Client: How does a nanobody grip a site that mixes exposed greasy side chains with charges and bare backbone? The target is a bacterial lipoyl-binding domain-containing protein.

Target sequence: MPDLKLAFTAEELGAEKGLLVKWEKELGDWVRKHEVIAICQTNGRKISLKAPVQGVLQKILVEANAYFDAGTVLGILRTVMGGT

Starting nanobody, numbered sequentially along the chain: QVQLQESGGGLVQAGGSLTLSCAVSGLTGNGISDGWFRQAPGKEREFVAAIKIRTGRTYYTDSVKGRFTISRDNAKNTVFLQMNSLKPEDTAVYYCAASSVRRDPVTGILESILYWGQGTQVTVSS

Predicted complex (target, then binder):
């Protein structure tokens, strides 16, 4: 299955920019659906990047303590379809 | 060269048990997680279980919790799947998988790589 881009839509972020506070997963980690992958902040509030499907964290593209714009690809999830 | 060698598949009656094993070579020091996936005819490959090499933390799909146990012998780089209370719906080809990290030679970015075994058939008769 293809790789999935991990990003916040502008609606999800509710702002133009976010701060990537920390990654909760490492490259090569198996992640379950809805598991938190990273902790971010926007407008002083916490927002979590969650796995929309299960897979493997394949790439990290925005490092911890970096600001990012809405829509910026924060990382890549290698999906493994069919899991529950 | 990375190689994953699965064994332990076979035919078993419902309610029975089976142990799968997978020897992983070529990833010394680079391995992150090992896992088991399965694919029944006409279905997509699905996650079954995984174990993180560094911590031993385990993960299971809901349908196998309490029946299947993943474990790893770190000295032998071998991952196991103990399957108890087997049901006909567990019938599938079971694949061993391993993840590692490398630096992409073009971009210079660290990325994870997923390796697959060739699969072993498990058939659970009613």
């Amino acid at each position: 299955m293809p790789d999935l881009k991990l990003a916040f839509t502008a609606e999800e972020l509710g702002a133009e920019k976010g701060l990537l506070v920390k990654w909760e997963k490492e490259l090569g980690d198996w992640v379950r659906k809805h598991e938190v992958i990273a902790i971010c902040q926007t407008n002083g509030r916490k927002i979590s990047l969650k796995a929309p499907v299960q897979g493997v964290l394949q790439k990290i593209l925005v490092e911890a303590n970096a600001y990012f714009d809405a829509g910026t690809v924060l990382g890549i999830l290698r999906t493994v379809m069919g899991g529950t | 060269q990375v190689q994953l060698q699965e064994s332990g598949g076979g035919l078993v009656q419902a309610g029975g048990s089976l142990t799968l094993s997978c020897a992983v070579s070529g990833l010394t020091g680079n391995g992150i997680s090992d896992g088991w996936f399965r694919q029944a005819p006409g279905k997509e490959r699905e996650f079954v279980a995984a174990i993180k090499i560094r911590t031993g933390r385990t993960y299971y799909t809901d349908s196998v919790k309490g029946r299947f146990t993943i474990s790893r012998d770190n000295a032998k780089n071998t991952v196991f799947l103990q399957m108890n209370s087997l049901k006909p719906e567990d019938t599938a080809v079971y694949y061993c998988a391993a993840s590692s990290v490398r630096r992409d030679p073009v971009t210079g970015i660290l990325e994870s790589i997923l390796y697959w075994g060739q699969g072993t058939q498990v058939t659970v008769s009613s």

Consultant: It has to cover the greasy parts while giving new partners to polar groups that lose their water. Every structure and binding verdict here comes from computation, with no experiment behind it. Each trial alters the nanobody and is compared with the reference, the best design so far.

Client: The first trial makes Lys52 to Leu, Glu111 to Asp and Ser112 to Asn. Lys52 forms salt bridges with target Glu26 and Asp29, Glu111 with target Lys59, and Ser112 hydrogen-bonds to the backbone of target Leu57 and Gln58.

Consultant: Predicted affinity falls sharply, and no reliable pose emerges. Leucine cannot pair with acids, which may contribute.

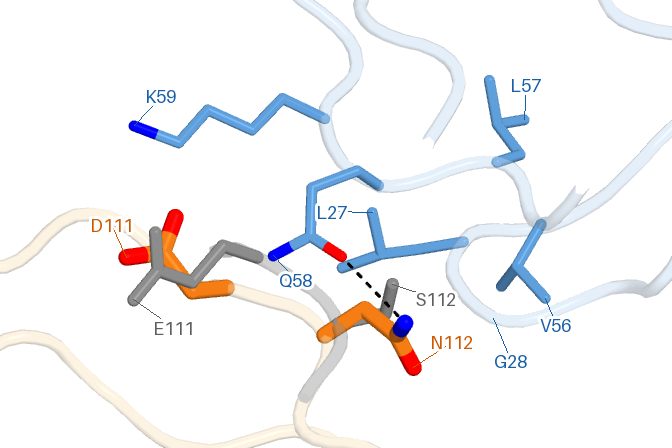
Ser112 to Asn and Glu111 to Asp near target Leu57, Gln58 and Lys59, with old side chains gray, new ones orange and target residues blue. Here and below, any dashes link polar atoms that lie close in one sampled model; the text follows the consensus of the predictions, so the two can differ.

Client: What about Ile32 to Ala, in CDR1? The isoleucine rests against target Gly28.

Consultant: Predicted affinity rises greatly, making this the reference. Alanine keeps that contact, so isoleucine may be bulkier than this stretch of target backbone comfortably allows.

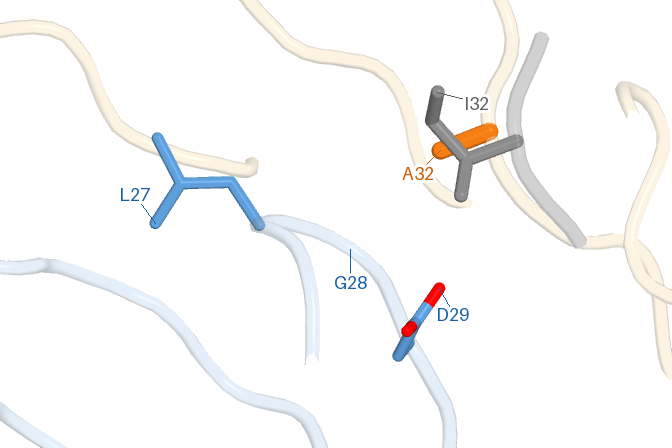
Ile32 to Ala beside target Leu27, Gly28 and Asp29.

Client: Next come Ala32 to Ser, Tyr59 to Trp, Leu110 to Thr and Ser112 to Gln. Ala32 meets target Gly28, Tyr59 and Leu110 only graze the target, and Ser112 bonds to its backbone.

Consultant: There is a large fall in predicted affinity. Without a trustworthy complex, I cannot single out a cause.

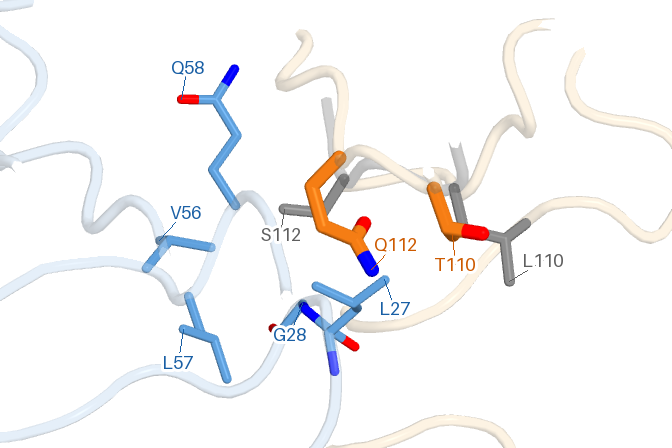
Ser112 to Gln and Leu110 to Thr near target Leu27, Leu57 and Gln58.

Client: And Lys52 to Gly, Arg54 to Lys, Ser99 to Ile and Ser112 to Asn? Both basic residues pair with target Glu26, and both serines bond to target backbone, Ser99 at Gly28.

Consultant: Predicted affinity drops steeply, leaving the docking uncertain. Removing Lys52's charge and Ser99's hydroxyl plausibly costs polar contacts.

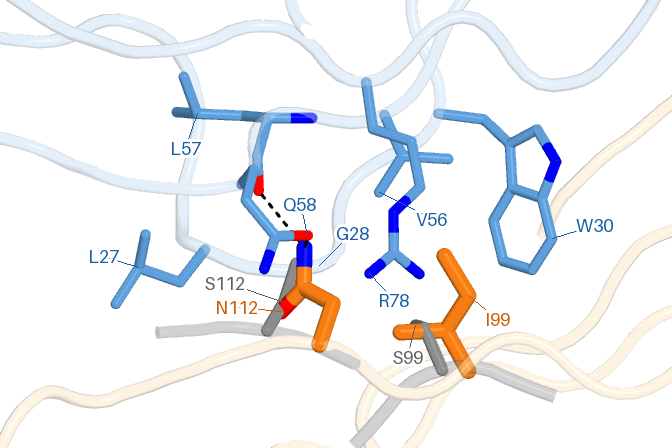
Ser112 to Asn and Ser99 to Ile near target Gly28, Trp30 and Gln58.

Client: Take Lys52 to Gly, Val101 to Asp, Glu111 to Lys and Ser112 to Ala. Besides the bonds from Lys52 and Ser112, Val101 touches target Leu27 and Glu111 target Lys59.

Consultant: Predicted affinity falls far, with no dependable binding mode. An acid against leucine and a lysine beside lysine are both suspects.

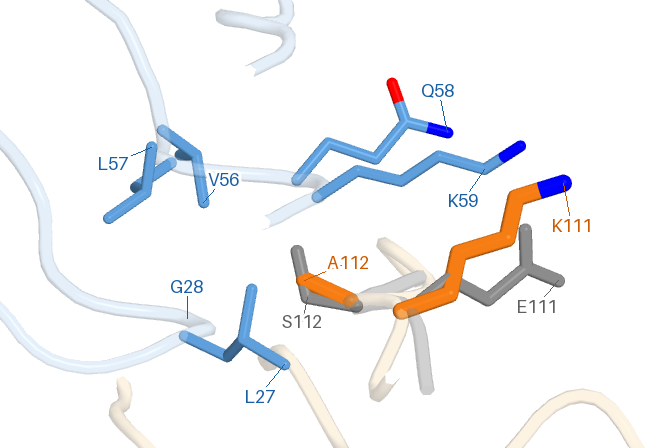
Ser112 to Ala and Glu111 to Lys near target Leu57, Gln58 and Lys59.

Client: How about Ser33 to Tyr, Ala50 to Leu and Ser99 to Thr? The serines bond to target Gly28's backbone, and Ala50 lies against target Trp30.

Consultant: The loss in predicted affinity is large, and the pose is unresolved. All three add bulk, so crowding is possible.

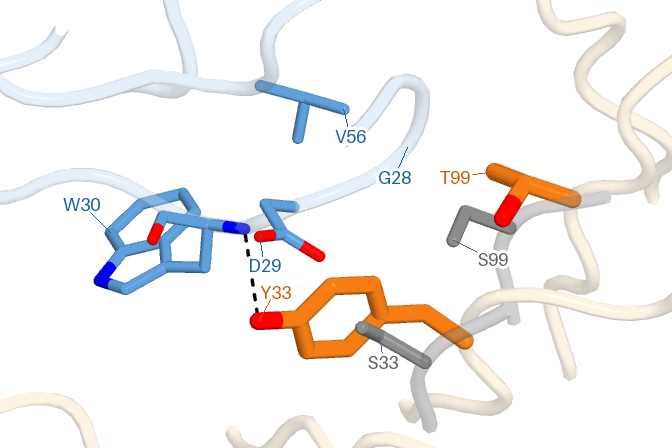
Ser33 to Tyr and Ser99 to Thr near target Gly28 and Trp30.

Client: Consider Ala32 to Asn, Arg54 to Asn and Val101 to Pro. The old residues meet target Gly28, Glu26 and Leu27, respectively.

Consultant: Predicted affinity falls heavily, and the nanobody has no convincing placement. Asparagine cannot replace arginine's salt bridge, and proline may bend CDR3.

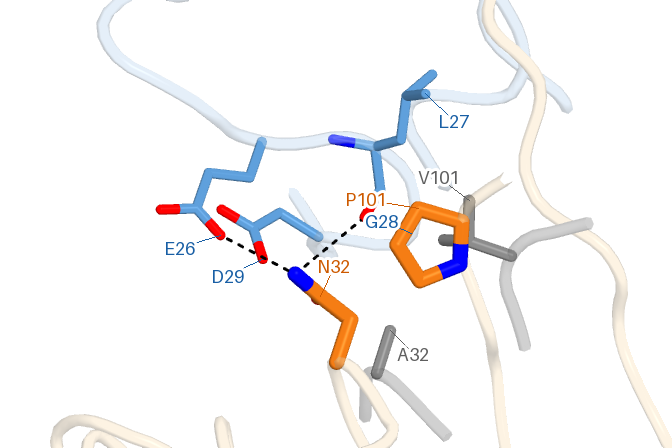
Ala32 to Asn and Val101 to Pro near target Glu26, Leu27 and Gly28.

Client: What of Arg54 to Lys, Ser99 to Asp and Leu114 to Ile? These positions contact target Glu26, Gly28 and Val56, in that order.

Consultant: Down goes predicted affinity, by a wide margin and without a credible pose. Aspartate may sit poorly against target backbone, though the two conservative swaps could also matter.

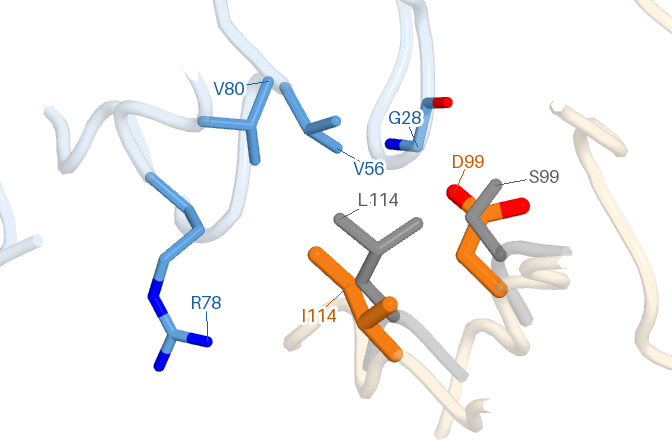
Leu114 to Ile and Ser99 to Asp near target Gly28, Val56 and Val80.

Client: Now Val106 to Ala, Leu110 to Arg and Ser112 to Ala. Val106 has no lasting contact, Leu110 brushes target Leu27, Gln58 and Lys59, and Ser112 bonds to target Leu57 and Gln58.

Consultant: Predicted affinity rises, and all three carry forward. Arg110 settles against target Leu27. Ala112 loses the Leu57 bond but lies against Gln58 and keeps their backbone pairing, so the hydroxyl seems dispensable. Binder Leu114 and Trp116 also gain contact with target Trp30. Closer packing may explain the rise, but no substitution earns sole credit.

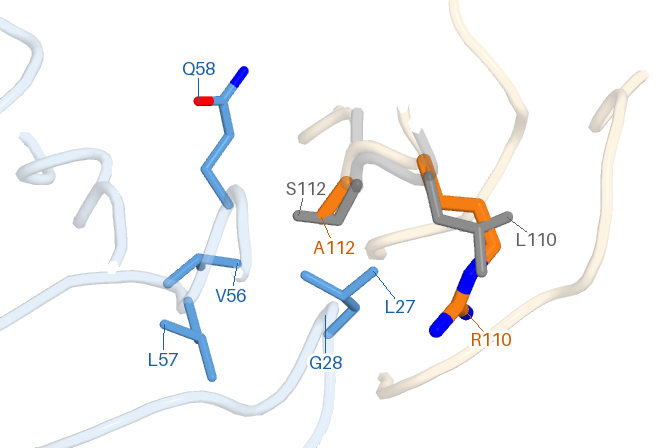
Ser112 to Ala and Leu110 to Arg near target Leu27, Leu57 and Gln58.

Client: Then Ser33 to Gln, Val101 to Ser, Arg110 to Leu and Ala112 to Glu? Ser33 bonds to target Gly28, Val101 and Arg110 touch target Leu27, and Ala112 pairs with target Gln58.

Consultant: This brings a steep fall in predicted affinity and no clear pose. Longer side chains at 33 and 112 might disrupt the close backbone approach.

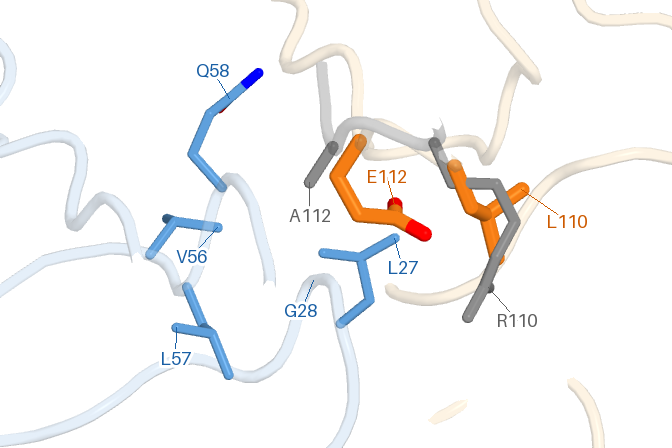
Ala112 to Glu and Arg110 to Leu near target Leu27 and Gln58.

Client: Another trial combines Ala32 to Val, Thr58 to Ala, Ile109 to Glu and Leu114 to Ala. Thr58 has no steady partner. On the target, Ala32 touches Gly28, Ile109 touches Leu61, and Leu114 touches Trp30 and Val56.

Consultant: Predicted affinity rises, giving a new reference. Val32 stays on target Gly28, Glu109 forms a salt bridge with target Lys59, and Ala114 keeps only Trp30. Binder Ser33 gains a backbone bond to Trp30, while binder Phe37 and Arg45 reach target Val80. The smaller residue at 114 may let the framework approach, though it is not tested alone.

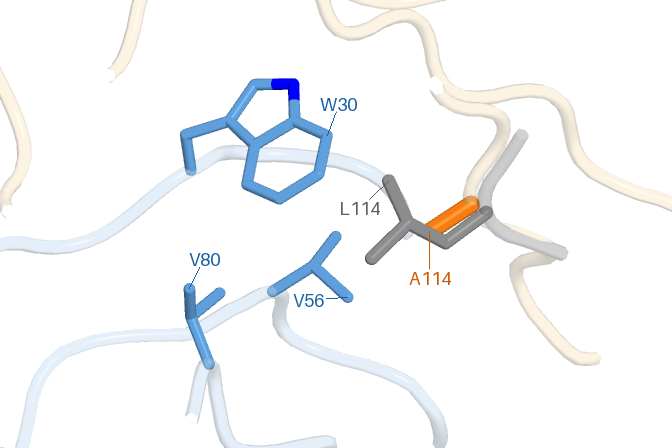
Leu114 to Ala near target Trp30, Val56 and Val80.

Client: What does Val32 to Pro do at the contact with target Gly28?

Consultant: Predicted affinity holds about level, so valine stays. Proline keeps the contact, suggesting that several compact nonpolar residues fit.

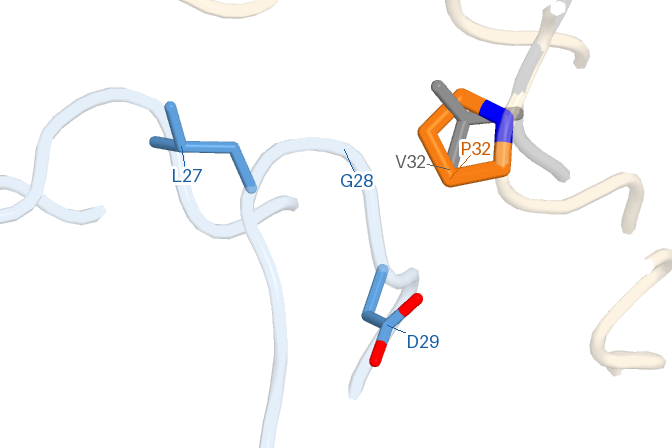
Val32 to Pro beside target Leu27, Gly28 and Asp29.

Client: Try Gly35 to Tyr, Lys52 to Ser, Arg110 to Asn and Ala112 to Val. Gly35 skims target Trp30, Lys52 pairs with target Glu26 and Asp29, and the other two meet target Leu27 and Gln58.

Consultant: Predicted affinity falls sharply. The pose shifts, and Tyr35 reaches target Gly28, Trp30 and Met81, but Ser52 makes no salt bridges and binder Ser33 and Phe37 lose Trp30. The new contacts apparently cannot compensate.

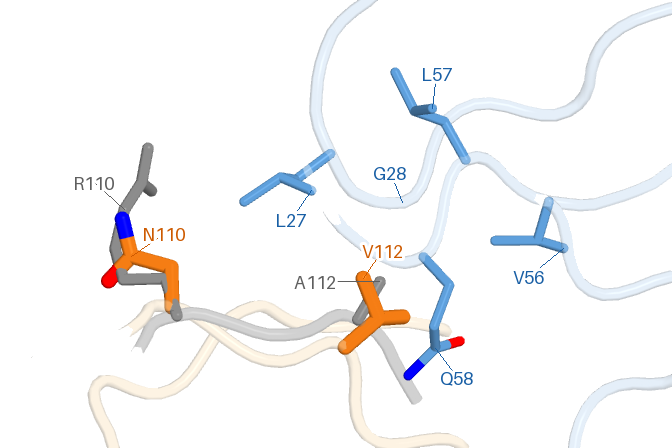
Ala112 to Val and Arg110 to Asn near target Leu27, Gly28 and Gln58.

Client: And Gly35 to Arg alone, where glycine hardly reaches target Trp30?

Consultant: The fall in predicted affinity is large. Arginine bonds to target Gly28's backbone, yet binder Ser33 and Phe47 lose their backbone bonds to target Trp30 and Gln54. Glycine probably leaves room that the tryptophan needs.

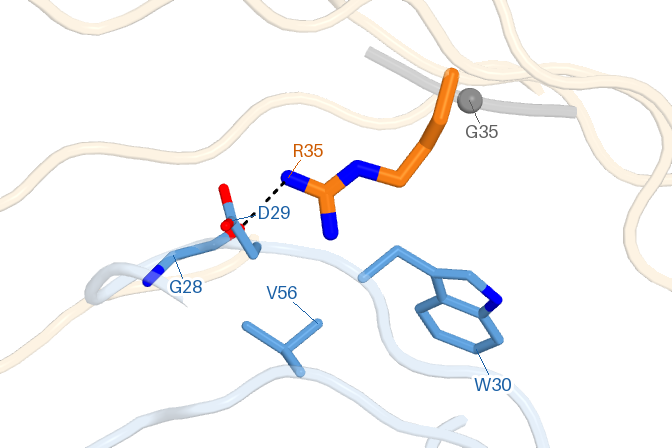
Gly35 to Arg near target Gly28, Trp30 and Val56.

Client: What about Tyr59 to Lys? The tyrosine now bonds to target Trp30's backbone and lies against Trp30 and target Arg32.

Consultant: Predicted affinity is essentially unchanged, and tyrosine remains. Lysine keeps the hydrogen bond and trades the ring's packing for a salt bridge with target Glu35, seemingly an even exchange.

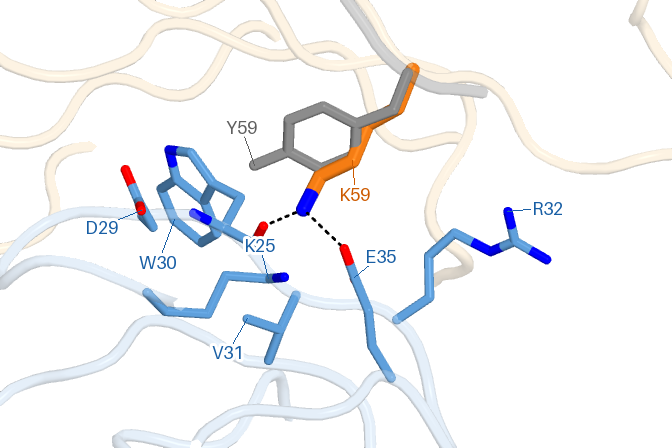
Tyr59 to Lys near target Trp30, Arg32 and Glu35.

Client: Suppose we make Gly35 to Phe, Tyr59 to His and Ala97 to Leu. All three border target Trp30, glycine only faintly.

Consultant: Predicted affinity falls a long way. Phe35 touches target Trp30 and Val56, but His59 and Leu97 have no stable contacts, and binder Ser33 again loses its bond. As with tyrosine and arginine, bulk at 35 may unseat the tryptophan.

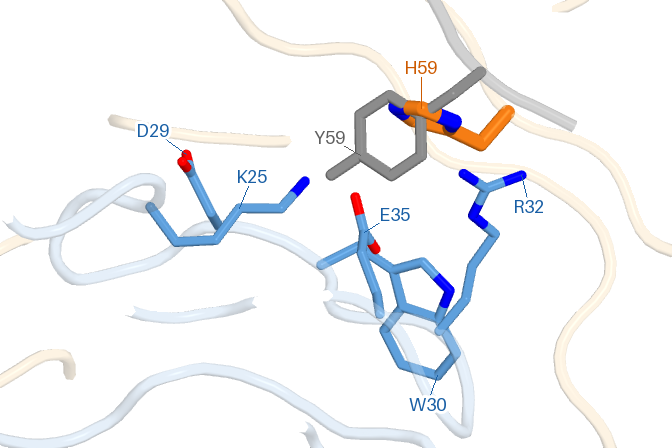
Tyr59 to His near target Trp30, Arg32 and Glu35.

Client: And Glu109 to Val, where glutamate pairs with target Lys59?

Consultant: Predicted affinity barely moves, so glutamate is kept. Valine makes no steady contact, implying that the salt bridge adds little, perhaps because water competes for it.

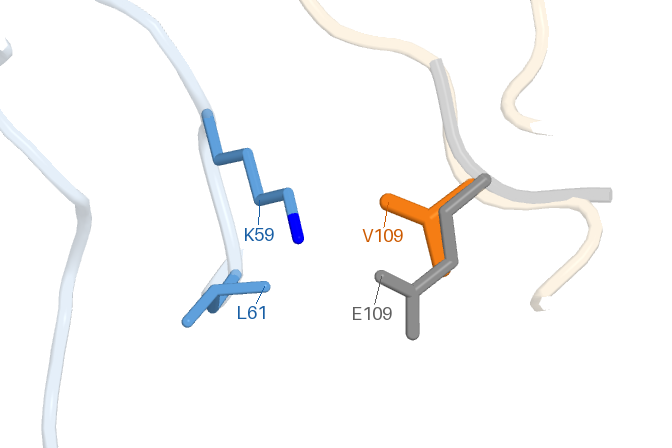
Glu109 to Val near target Lys59 and Leu61.

Client: Which design comes out best?

Consultant: The one carrying Ile32 to Val, Thr58 to Ala, Val106 to Ala, Ile109 to Glu, Leu110 to Arg, Ser112 to Ala and Leu114 to Ala. Its predicted affinity is far above the start, with a confidently modelled interface.

Its sequence: QVQLQESGGGLVQAGGSLTLSCAVSGLTGNGVSDGWFRQAPGKEREFVAAIKIRTGRAYYTDSVKGRFTISRDNAKNTVFLQMNSLKPEDTAVYYCAASSVRRDPATGEREAIAYWGQGTQVTVSS

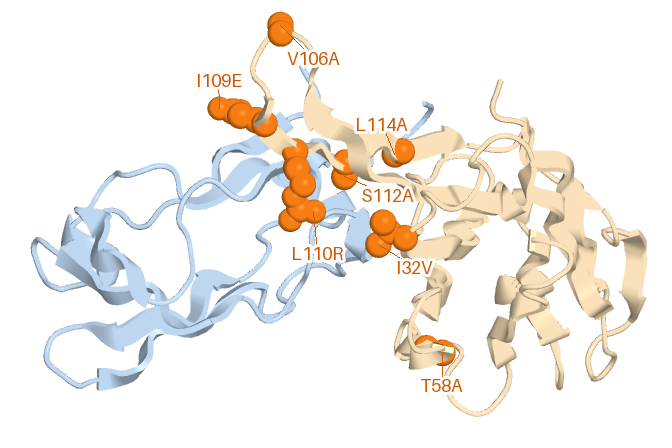
The final complex, with target pale blue, binder pale orange and side chains that differ from the start as orange spheres.

Client: So what does this target want from a binder?

Consultant: The predictions favor a roomy cradle for target Trp30: small binder residues at 35, 50, 97 and 114, bordered by aromatic Phe37 and Trp116. They favor a compact nonpolar residue at 32 against target Gly28, serines at 33 and 99 for backbone bonds, alanine at 112 beside target Gln58, and Val101 and Arg110 over target Leu27. Lys52 and Arg54 suit target Glu26 and Asp29, although neither is tested alone. Positions 59 and 109 tolerate some variety. Above all, the predictions argue against bulk at 35, where added contacts come at the expense of existing ones.